# Nanobody substitutions against a MULE transposase domain-containing protein

The target is a MULE transposase domain-containing protein from Plectus sambesii.

Target sequence, possibly a single domain: MNFLLHNSGVDDENRVLMFGTTNSVASLSRSAKIHADGTFRITPAPFKQFYVLHYEENNKLYPGVFVLLPGKTKRLYDKMLQTLQTFCRYEVMSVVTDFEFQAIQSFGDVFGVPVEGCYFHFAQAIMKNA

Starting nanobody (VHH), numbered sequentially rather than by an antibody scheme: QVQLQESGGGLVQAGGSLRLSCAASGSSFSILVMGWYRQAPGKEREFVAAIIDGGSAFYADSVKGRFTISRDNAKNTVYLQMNSLKPEDTAVYYCAVLLDSDVDKAYWGQGTQVTVSS

Predicted complex (target, then binder):
């Protein structure tokens, strides 16, 4: 299907599925800033997280790729990003993501760029716990 | 498991608009992706648009800016608003979904004919 970009295989213990279009991935690869966020789910199904990487165009965010992940470990984020690099060469200069340590580390290690966490959520969590 | 029913197809003049609907029904489902594909005579089925849980939408370049996909999760229904229609948009339009419980199987509707006349 044109929307399914990658399936690492049904027998892969660290299975990753990726969805998007050739053109949305190309737009993602040209973006100087990538915005990424994930939604972690409590489910008996094998995929625990919906992860979306967005590109920025004319000060608006557009989805570039939608990824299904079985968890939120650094190994899984590394696999996701390394797989994306097989599609295109990425021109990214910085990444904005939610404040999740494993994702921040993976973007930094694999893309080699500065990573900005969502400071507002971090500040709110500190205030709530104070 | 899941059954899909498309509606809203028909004959329209170039430059006109149509709104397709697809309702999903069944015993138990959580829908990850809802989308539209189309097949013109003698051609392979091609991707048109998809919308994921959470509302992010993806479009084929040939329809971007003219078509808008949306979903109503309460009704398990996906819509395709098709504006500025062209004769090359003539095709059978198929609804497709992926379920959380089985991402390896797409469920397909029966298709609805869209015909755009000059």
């Amino acid at each position: 299907m044109n929307f399914l970009l990658h399936n690492s295989g049904v027998d892969d213990e660290n299975r990753v599925l990726m969805f998007g279009t050739t053109n949305s991935v190309a737009s993602l690869s040209r973006s100087a800033k990538i915005h990424a966020d994930g939604t972690f789910r409590i489910t008996p199904a094998p995929f625990k997280q919906f992860y979306v990487l967005h590109y920025e165009e004319n000060n608006k965010l557009y989805p570039g790729v939608f990824v299904l992940l079985p968890g939120k470990t650094k190994r899984l984020y590394d696999k996701m990003l390394q797989t994306l690099q097989t599609f295109c060469r990425y021109e990214v200069m910085s990444v904005v993501t939610d404040f999740e340590f494993q994702a921040i580390q993976s973007f930094g290690d694999v893309f080699g760029v500065p990573v900005e966490g969502c400071y507002f959520h971090f500040a709110q969590a500190i205030m709530k716990n104070a | 498991q899941v059954q899909l029913q498309e509606s809203g197809g028909g004959l329209v003049q170039a430059g006109g608009s149509l709104r397709l609907s697809c309702a999903a029904s069944g015993s138990s489902f959580s829908i990850l992706v809802m989308g539209w594909y189309r097949q013109a005579p003698g051609k392979e089925r091609e991707f048109v648009a998809a919308i994921i849980d959470g509302g992010s939408a993806f479009y084929a370049d040939s329809v971007k800016g003219r078509f808008t996909i949306s979903r109503d999760n309460a009704k398990n229904t996906v819509y395709l608003q098709m504006n500025s229609l062209k004769p090359e948009d003539t095709a059978v339009y198929y609804c497709a979904v992926l379920l959380d419980s089985d991402v390896d199987k797409a469920y397909w509707g029966q298709g609805t004919q869209v015909t755009v006349s000059s």

All structures and binding outcomes here are computer predictions, not measurements.

## CDR1 and CDR2 against the target's aromatic residues

With the starting nanobody as the baseline, the first variant is L32T in CDR1, and predicted binding is much weaker. The leucine rests against target F50 and L68, whereas the threonine variant has no reliable bound pose. Threonine is shorter and more polar, so it probably covers that hydrophobic patch poorly. L32 stays.

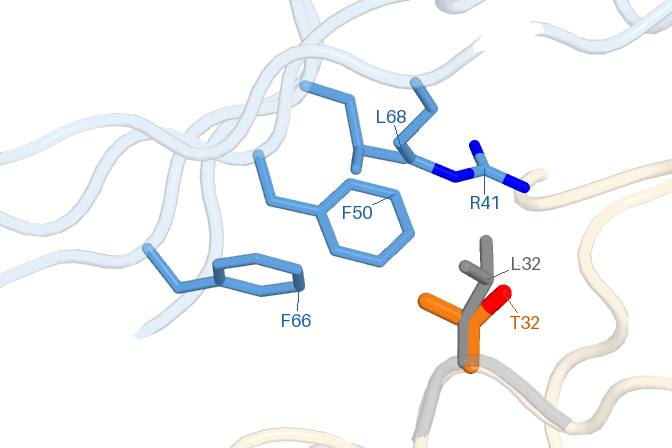
L32T laid onto the baseline pose, with the old side chain in gray, the new one in orange, and target R41, F50, F66 and L68 in blue. Each close-up shows one of several predicted models, with close polar atoms joined by dashes; a bond that most other predictions lack is treated as absent in the text.

I52D, in CDR2, is predicted to impair binding severely. The isoleucine lies against target F66, and with aspartate there the model cannot place the nanobody with confidence. A likely reason is that a carboxylate next to a phenyl ring gives up water without gaining a charged partner.

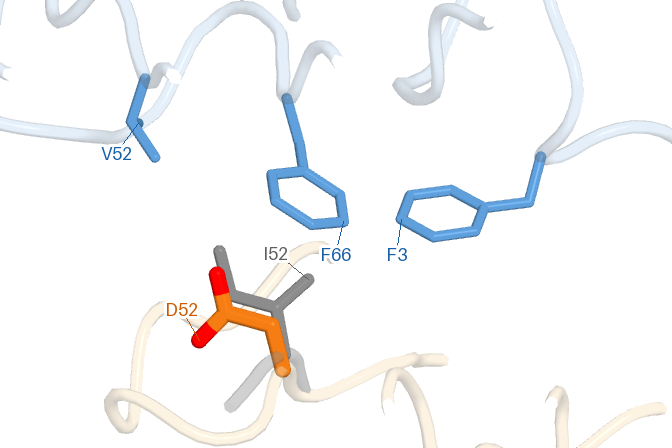
I52D overlaid on the baseline pose, beside target F3, V52 and F66.

At the same position, I52L also gives much lower predicted affinity. No dependable pose emerges to show whether leucine reaches target F66. Since leucine matches isoleucine in size and is similarly hydrophobic, the result suggests that shape matters too, perhaps the branch close to isoleucine's backbone.

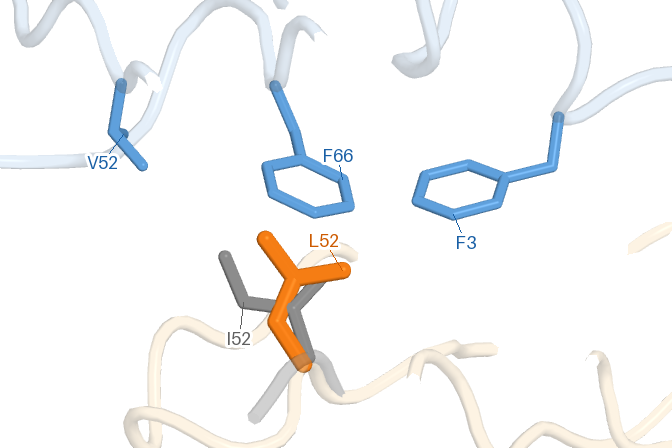
I52L on the baseline pose, with target F3, V52 and F66.

A50T, also in CDR2, is computed to be strongly unfavorable. The alanine methyl touches target F3, a ring that binder V33, F47 and F58 also contact. The variant's placement is uncertain, but such a crowded spot may have no room for threonine's extra methyl and hydroxyl. The starting design remains the baseline.

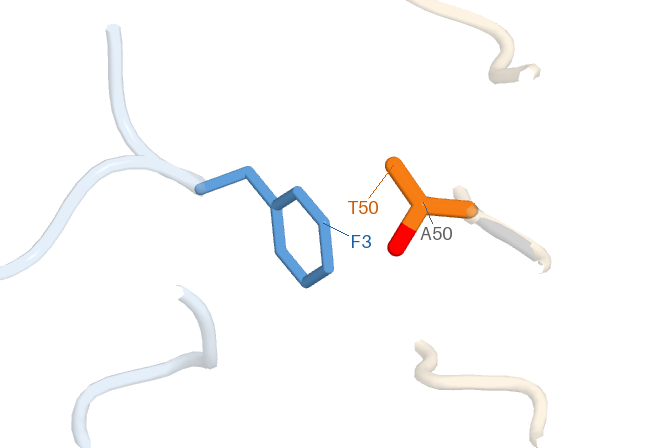
A50T superimposed on the baseline pose, next to target F3.

## Position 58 and the surrounding loops

With F58W in CDR2, predicted affinity increases. The phenylalanine already lies across target F3, G20 and the stretch from P63 to F66. Tryptophan keeps those contacts, reaches target T21, and forms hydrogen bonds with target S24 and the backbone of P63 and G64. Elsewhere, the hydrogen bond from binder K64 to target Y55 is lost.

The indole offers a broader face than a phenyl ring, along with an NH donor, which plausibly suits a surface that mixes hydrophobic side chains with accessible polar groups. F58W is carried forward into the new baseline.

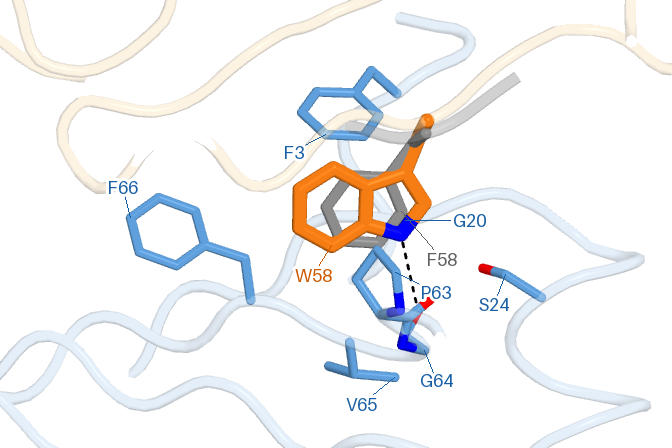
F58W among target F3, G20, S24, P63, G64, V65 and F66.

The next variant combines L32D in CDR1 with S101Y in CDR3, and predicted binding is far weaker. In this baseline L32 contacts target F50, F66 and L68, while S101 only grazes target A45 and P46. The variant has no trustworthy pose. Putting a charge into the hydrophobic patch is a reasonable suspect, in line with L32T, but its effect cannot be separated from that of the bulky tyrosine. Neither substitution is kept.

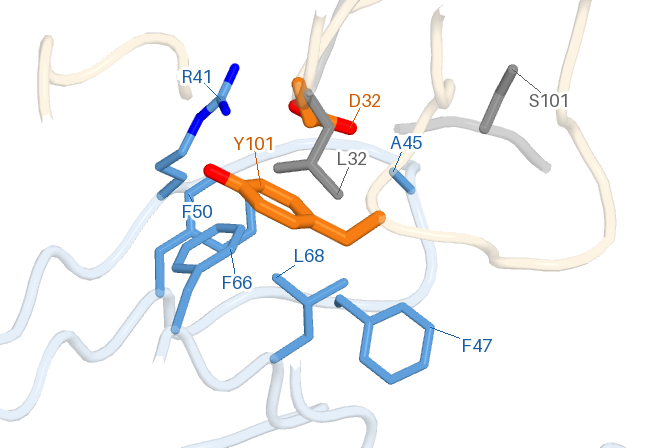
L32D and S101Y laid onto the baseline pose, with target R41, A45, F47, F50, F66 and L68.

For W58Y, predicted affinity decreases sharply. The tryptophan's broad footprint and hydrogen bonds give way to a complex that cannot be modelled confidently. Tyrosine is aromatic and can donate a hydrogen bond, so those properties alone seem insufficient. Its ring is smaller, and its polar group projects from the tip, where it may not fit.

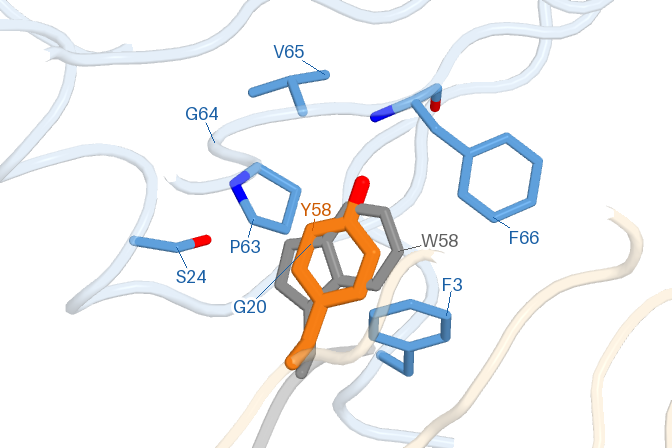
W58Y with target F3, G20, S24, P63, G64, V65 and F66.

One residue along in CDR2, Y59W is computed to be highly unfavorable. The tyrosine makes only glancing contact with target T21, and the variant settles into no convincing pose. The contacts do not explain a loss this large.

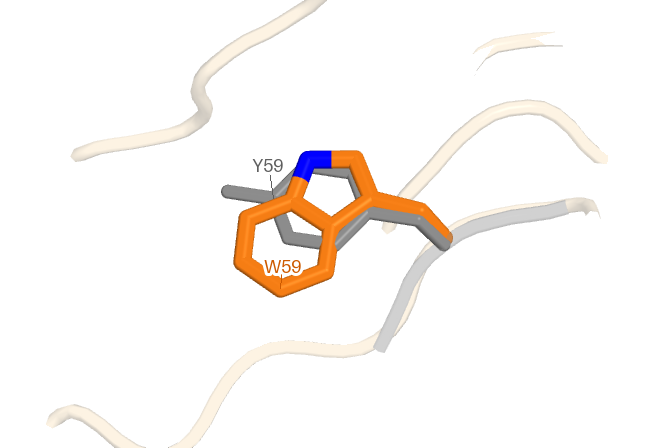
Y59W on the baseline pose, with no target residue near enough to draw.

S30M in CDR1 together with W58L is predicted to impair binding greatly. In the baseline, S30 hydrogen-bonds to target R41 and W58 spans the surface around target P63 to F66; the variant's contacts are too uncertain to read. Methionine lacks the serine hydroxyl, and leucine lacks the flat indole and its NH. Either change, or both, could be responsible.

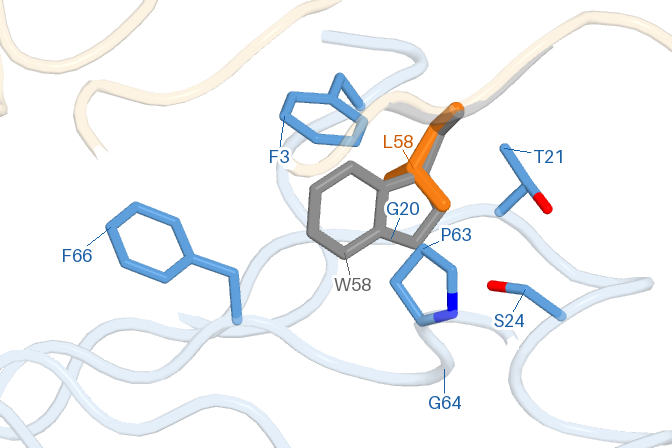
W58L overlaid on the baseline pose, among target F3, G20, T21, S24, P63, G64 and F66.

Predicted binding is also much weaker with W58K. The model finds no well-defined arrangement for this variant. Lysine is long and can donate hydrogen bonds, but a flexible, charged chain is probably a poor replacement for a rigid ring against target F3 and F66.

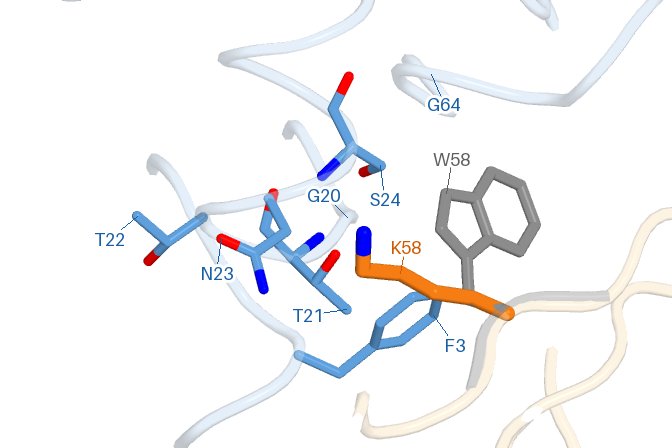
W58K placed on the baseline pose, near target F3, G20, T21, T22, N23, S24 and G64.

W58M gives far lower predicted affinity. Here the new contacts can be read: methionine touches target F3, G20, S24, P63, G64 and F66, but loses T21, V65 and the hydrogen bonds that W58 makes. Other contacts shift as well. Binder I52 gains target F50, binder S56 moves from target P63 to F66, binder L32 loses target F66, and binder D104 gains a hydrogen bond to target N7.

Hydrophobic contact over much of the same area is apparently not enough. Taken together, the variants at position 58 suggest that the site prefers the indole's particular combination of area, rigidity and hydrogen-bond geometry. W58 stays.

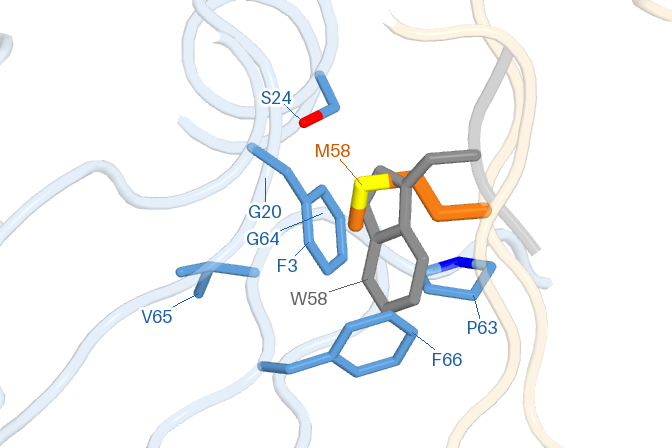
W58M against target F3, G20, S24, P63, G64, V65 and F66.

S101L, in CDR3, is computed to be very unfavorable. The serine merely brushes target A45 and P46, and the leucine variant lacks a reliable pose, so the contacts offer little explanation. The loop may need a small or polar residue here. This is also a reason not to blame L32D alone for the earlier result with S101Y.

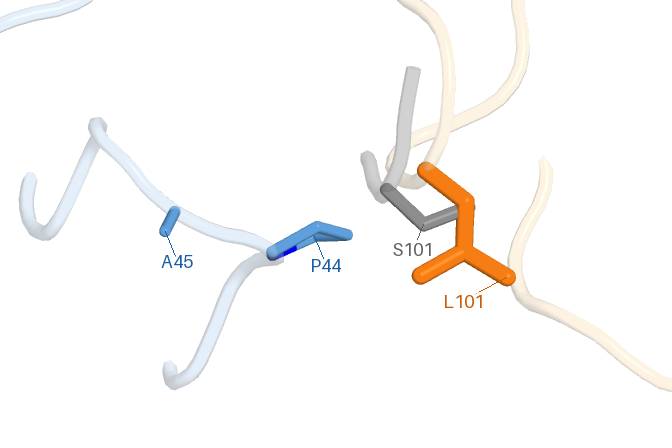
S101L beside target P44 and A45.

## Position 33, CDR2 and the CDR3 loop

V33I, in CDR1, is predicted to improve binding. Valine contacts target F3 and F66, and isoleucine retains both while reaching target F19. One extra carbon seems to fill space among these aromatic rings without giving up the β-branched shape. The baseline now carries V33I and F58W.

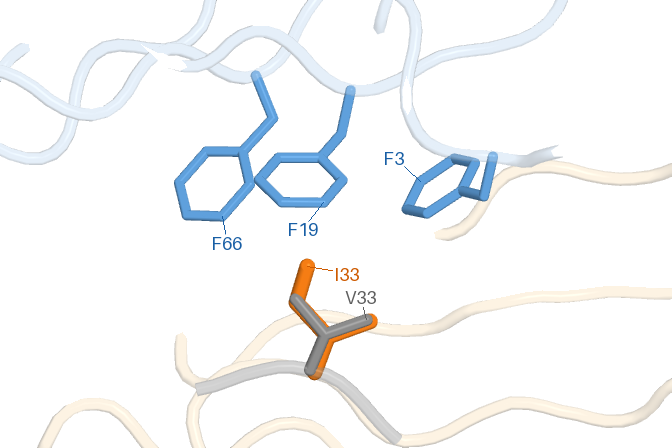
V33I among target F3, F19 and F66.

When S56I in CDR2 is paired with D100Y in CDR3, predicted affinity decreases. Position 56 keeps its contact with target P63 and adds V52. At position 100, a salt bridge to target R41 becomes a hydrogen bond, and the tyrosine lies against target T43 and F50.

Added contacts therefore do not guarantee a better prediction. The cost could come from losing the charge pair or from fitting a branched side chain in place of serine, and this variant cannot tell those apart. The baseline is unchanged.

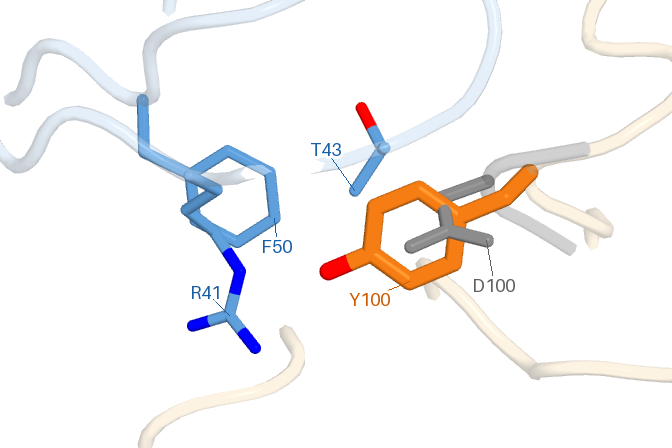
D100Y with target R41, T43 and F50.

Combining I33F with I52V makes predicted binding much weaker. Phenylalanine at position 33 still meets target F3 and F19 but no longer touches F66, while valine at 52 keeps its contact with target F66. The new ring may be too large for the space that isoleucine fills, and the shorter valine may cover F66 less fully. Neither effect is isolated, and both isoleucines stay.

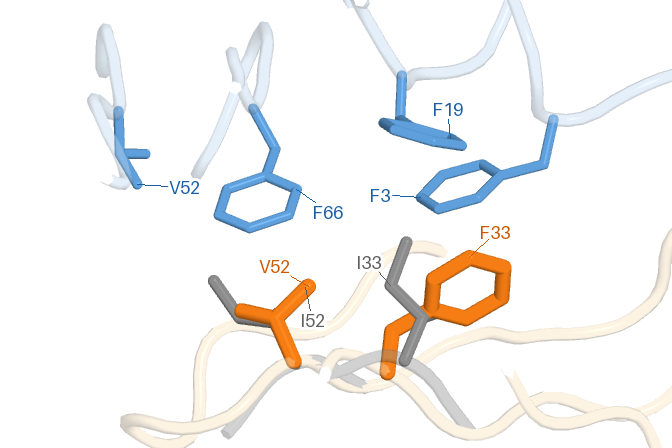
I33F and I52V with target F3, F19, V52 and F66.

V103P, in CDR3, is predicted to impair binding heavily. The valine sits against target L17 and F47, and the proline variant cannot be positioned with any certainty. Proline restricts the backbone and removes its NH, so it may reshape the loop as well as disturb that hydrophobic contact.

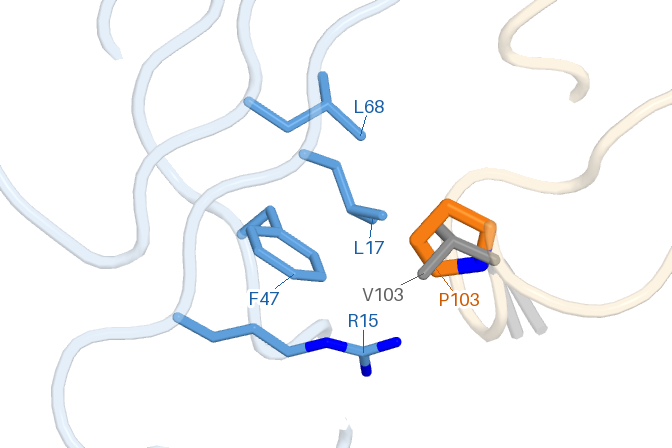
V103P superimposed on the baseline pose, near target R15, L17, F47 and L68.

With I52P in CDR2 and D104E in CDR3, predicted affinity is far lower. The baseline has I52 against target F66 and D104 in a salt bridge with target R15, but the variant yields no credible pose for comparison. Proline could distort CDR2, and glutamate, though equally charged, could be too long for the salt bridge. Their shares of the loss are unknown, and neither is retained.

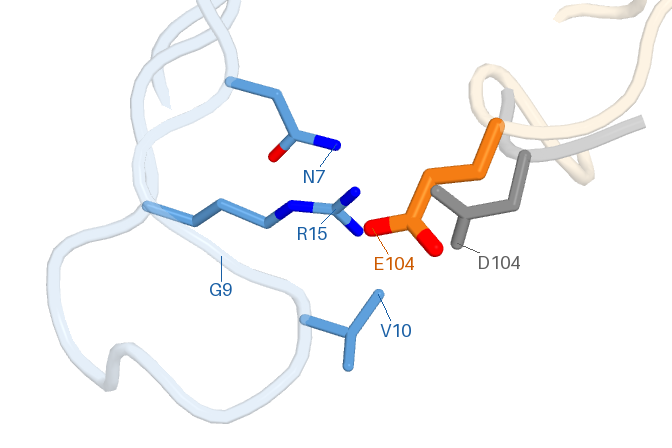
D104E laid onto the baseline pose, with target N7, G9, V10 and R15.

D100Y with A106L, both in CDR3, is computed to be favorable. The tyrosine again trades the salt bridge with target R41 for a hydrogen bond, and its ring rests on target T43, P44 and F50. Alanine 106 has no consistent contact with the target, while leucine just reaches target M1.

Tyrosine may suit this site by keeping a polar link to the arginine while covering nearby nonpolar surface. However, D100Y is never tested alone, and its two pairings go in opposite directions. S56I may be harmful, A106L may help more than its light contact suggests, or both. D100Y and A106L are carried forward together.

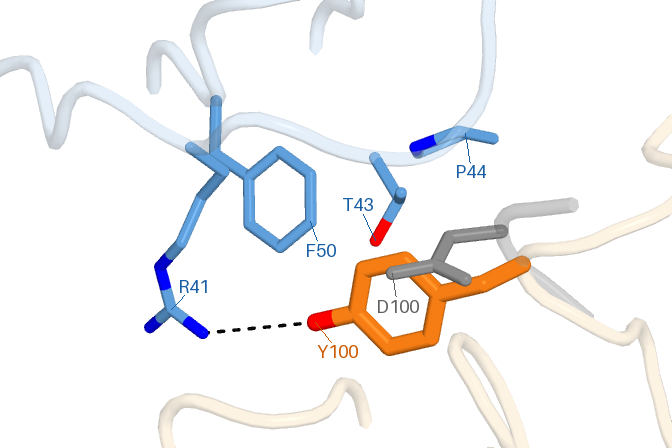
D100Y against target R41, T43, P44 and F50.

## The whole interface

The best design overall carries V33I, F58W, D100Y and A106L. Its predicted binding is much stronger than that of the starting nanobody, and its interface is modelled with confidence.

Final sequence: QVQLQESGGGLVQAGGSLRLSCAASGSSFSILIMGWYRQAPGKEREFVAAIIDGGSAWYADSVKGRFTISRDNAKNTVYLQMNSLKPEDTAVYYCAVLLYSDVDKLYWGQGTQVTVSS

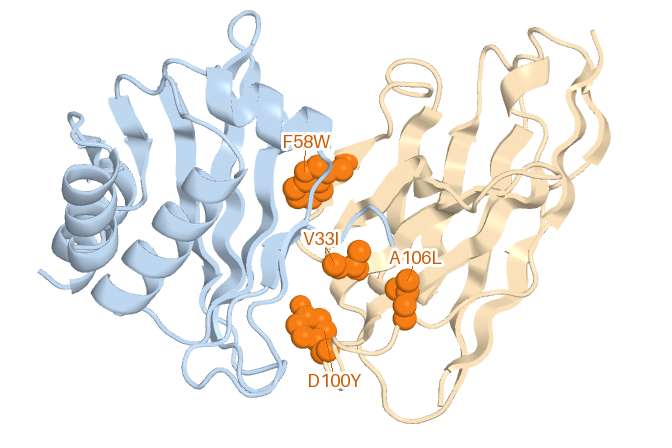
The whole final complex, with the target in pale blue, the binder in pale orange, and side chains that differ from the start as orange spheres.

## What this target wants from a binder

The predictions favor a closely fitted hydrophobic surface over target F3, F19, F50 and F66. The clearest preference is for tryptophan at binder position 58, where it spans target F3, G20, T21 and P63 to F66 and hydrogen-bonds to the target backbone. Around it, the favored binder residues are leucine at 32, isoleucine at 33 and 52, and a small alanine at 50. Binder F47 and L98 add to this surface, although neither is varied.

In CDR3, the predictions favor tyrosine at 100 when accompanied by leucine at 106, with valine kept at 103 against target L17 and F47. Polar contacts complete the modelled interface: binder D104 and D53 form salt bridges with target R15 and R41, respectively, while binder Y37, D61 and K64 hydrogen-bond to the target's M1 backbone, N23 and Y55. These are sensible to preserve, though their individual contributions are untested.

The predictions argue against polar or charged side chains in the hydrophobic center, smaller replacements for binder W58, and extra bulk at binder positions 50, 59 and 101, even where the existing contact looks minor. Variants with proline at 52 or 103 also fare poorly. Even conservative substitutions need checking one at a time on this surface, since V33I is predicted to improve binding while I52L is predicted to impair it greatly.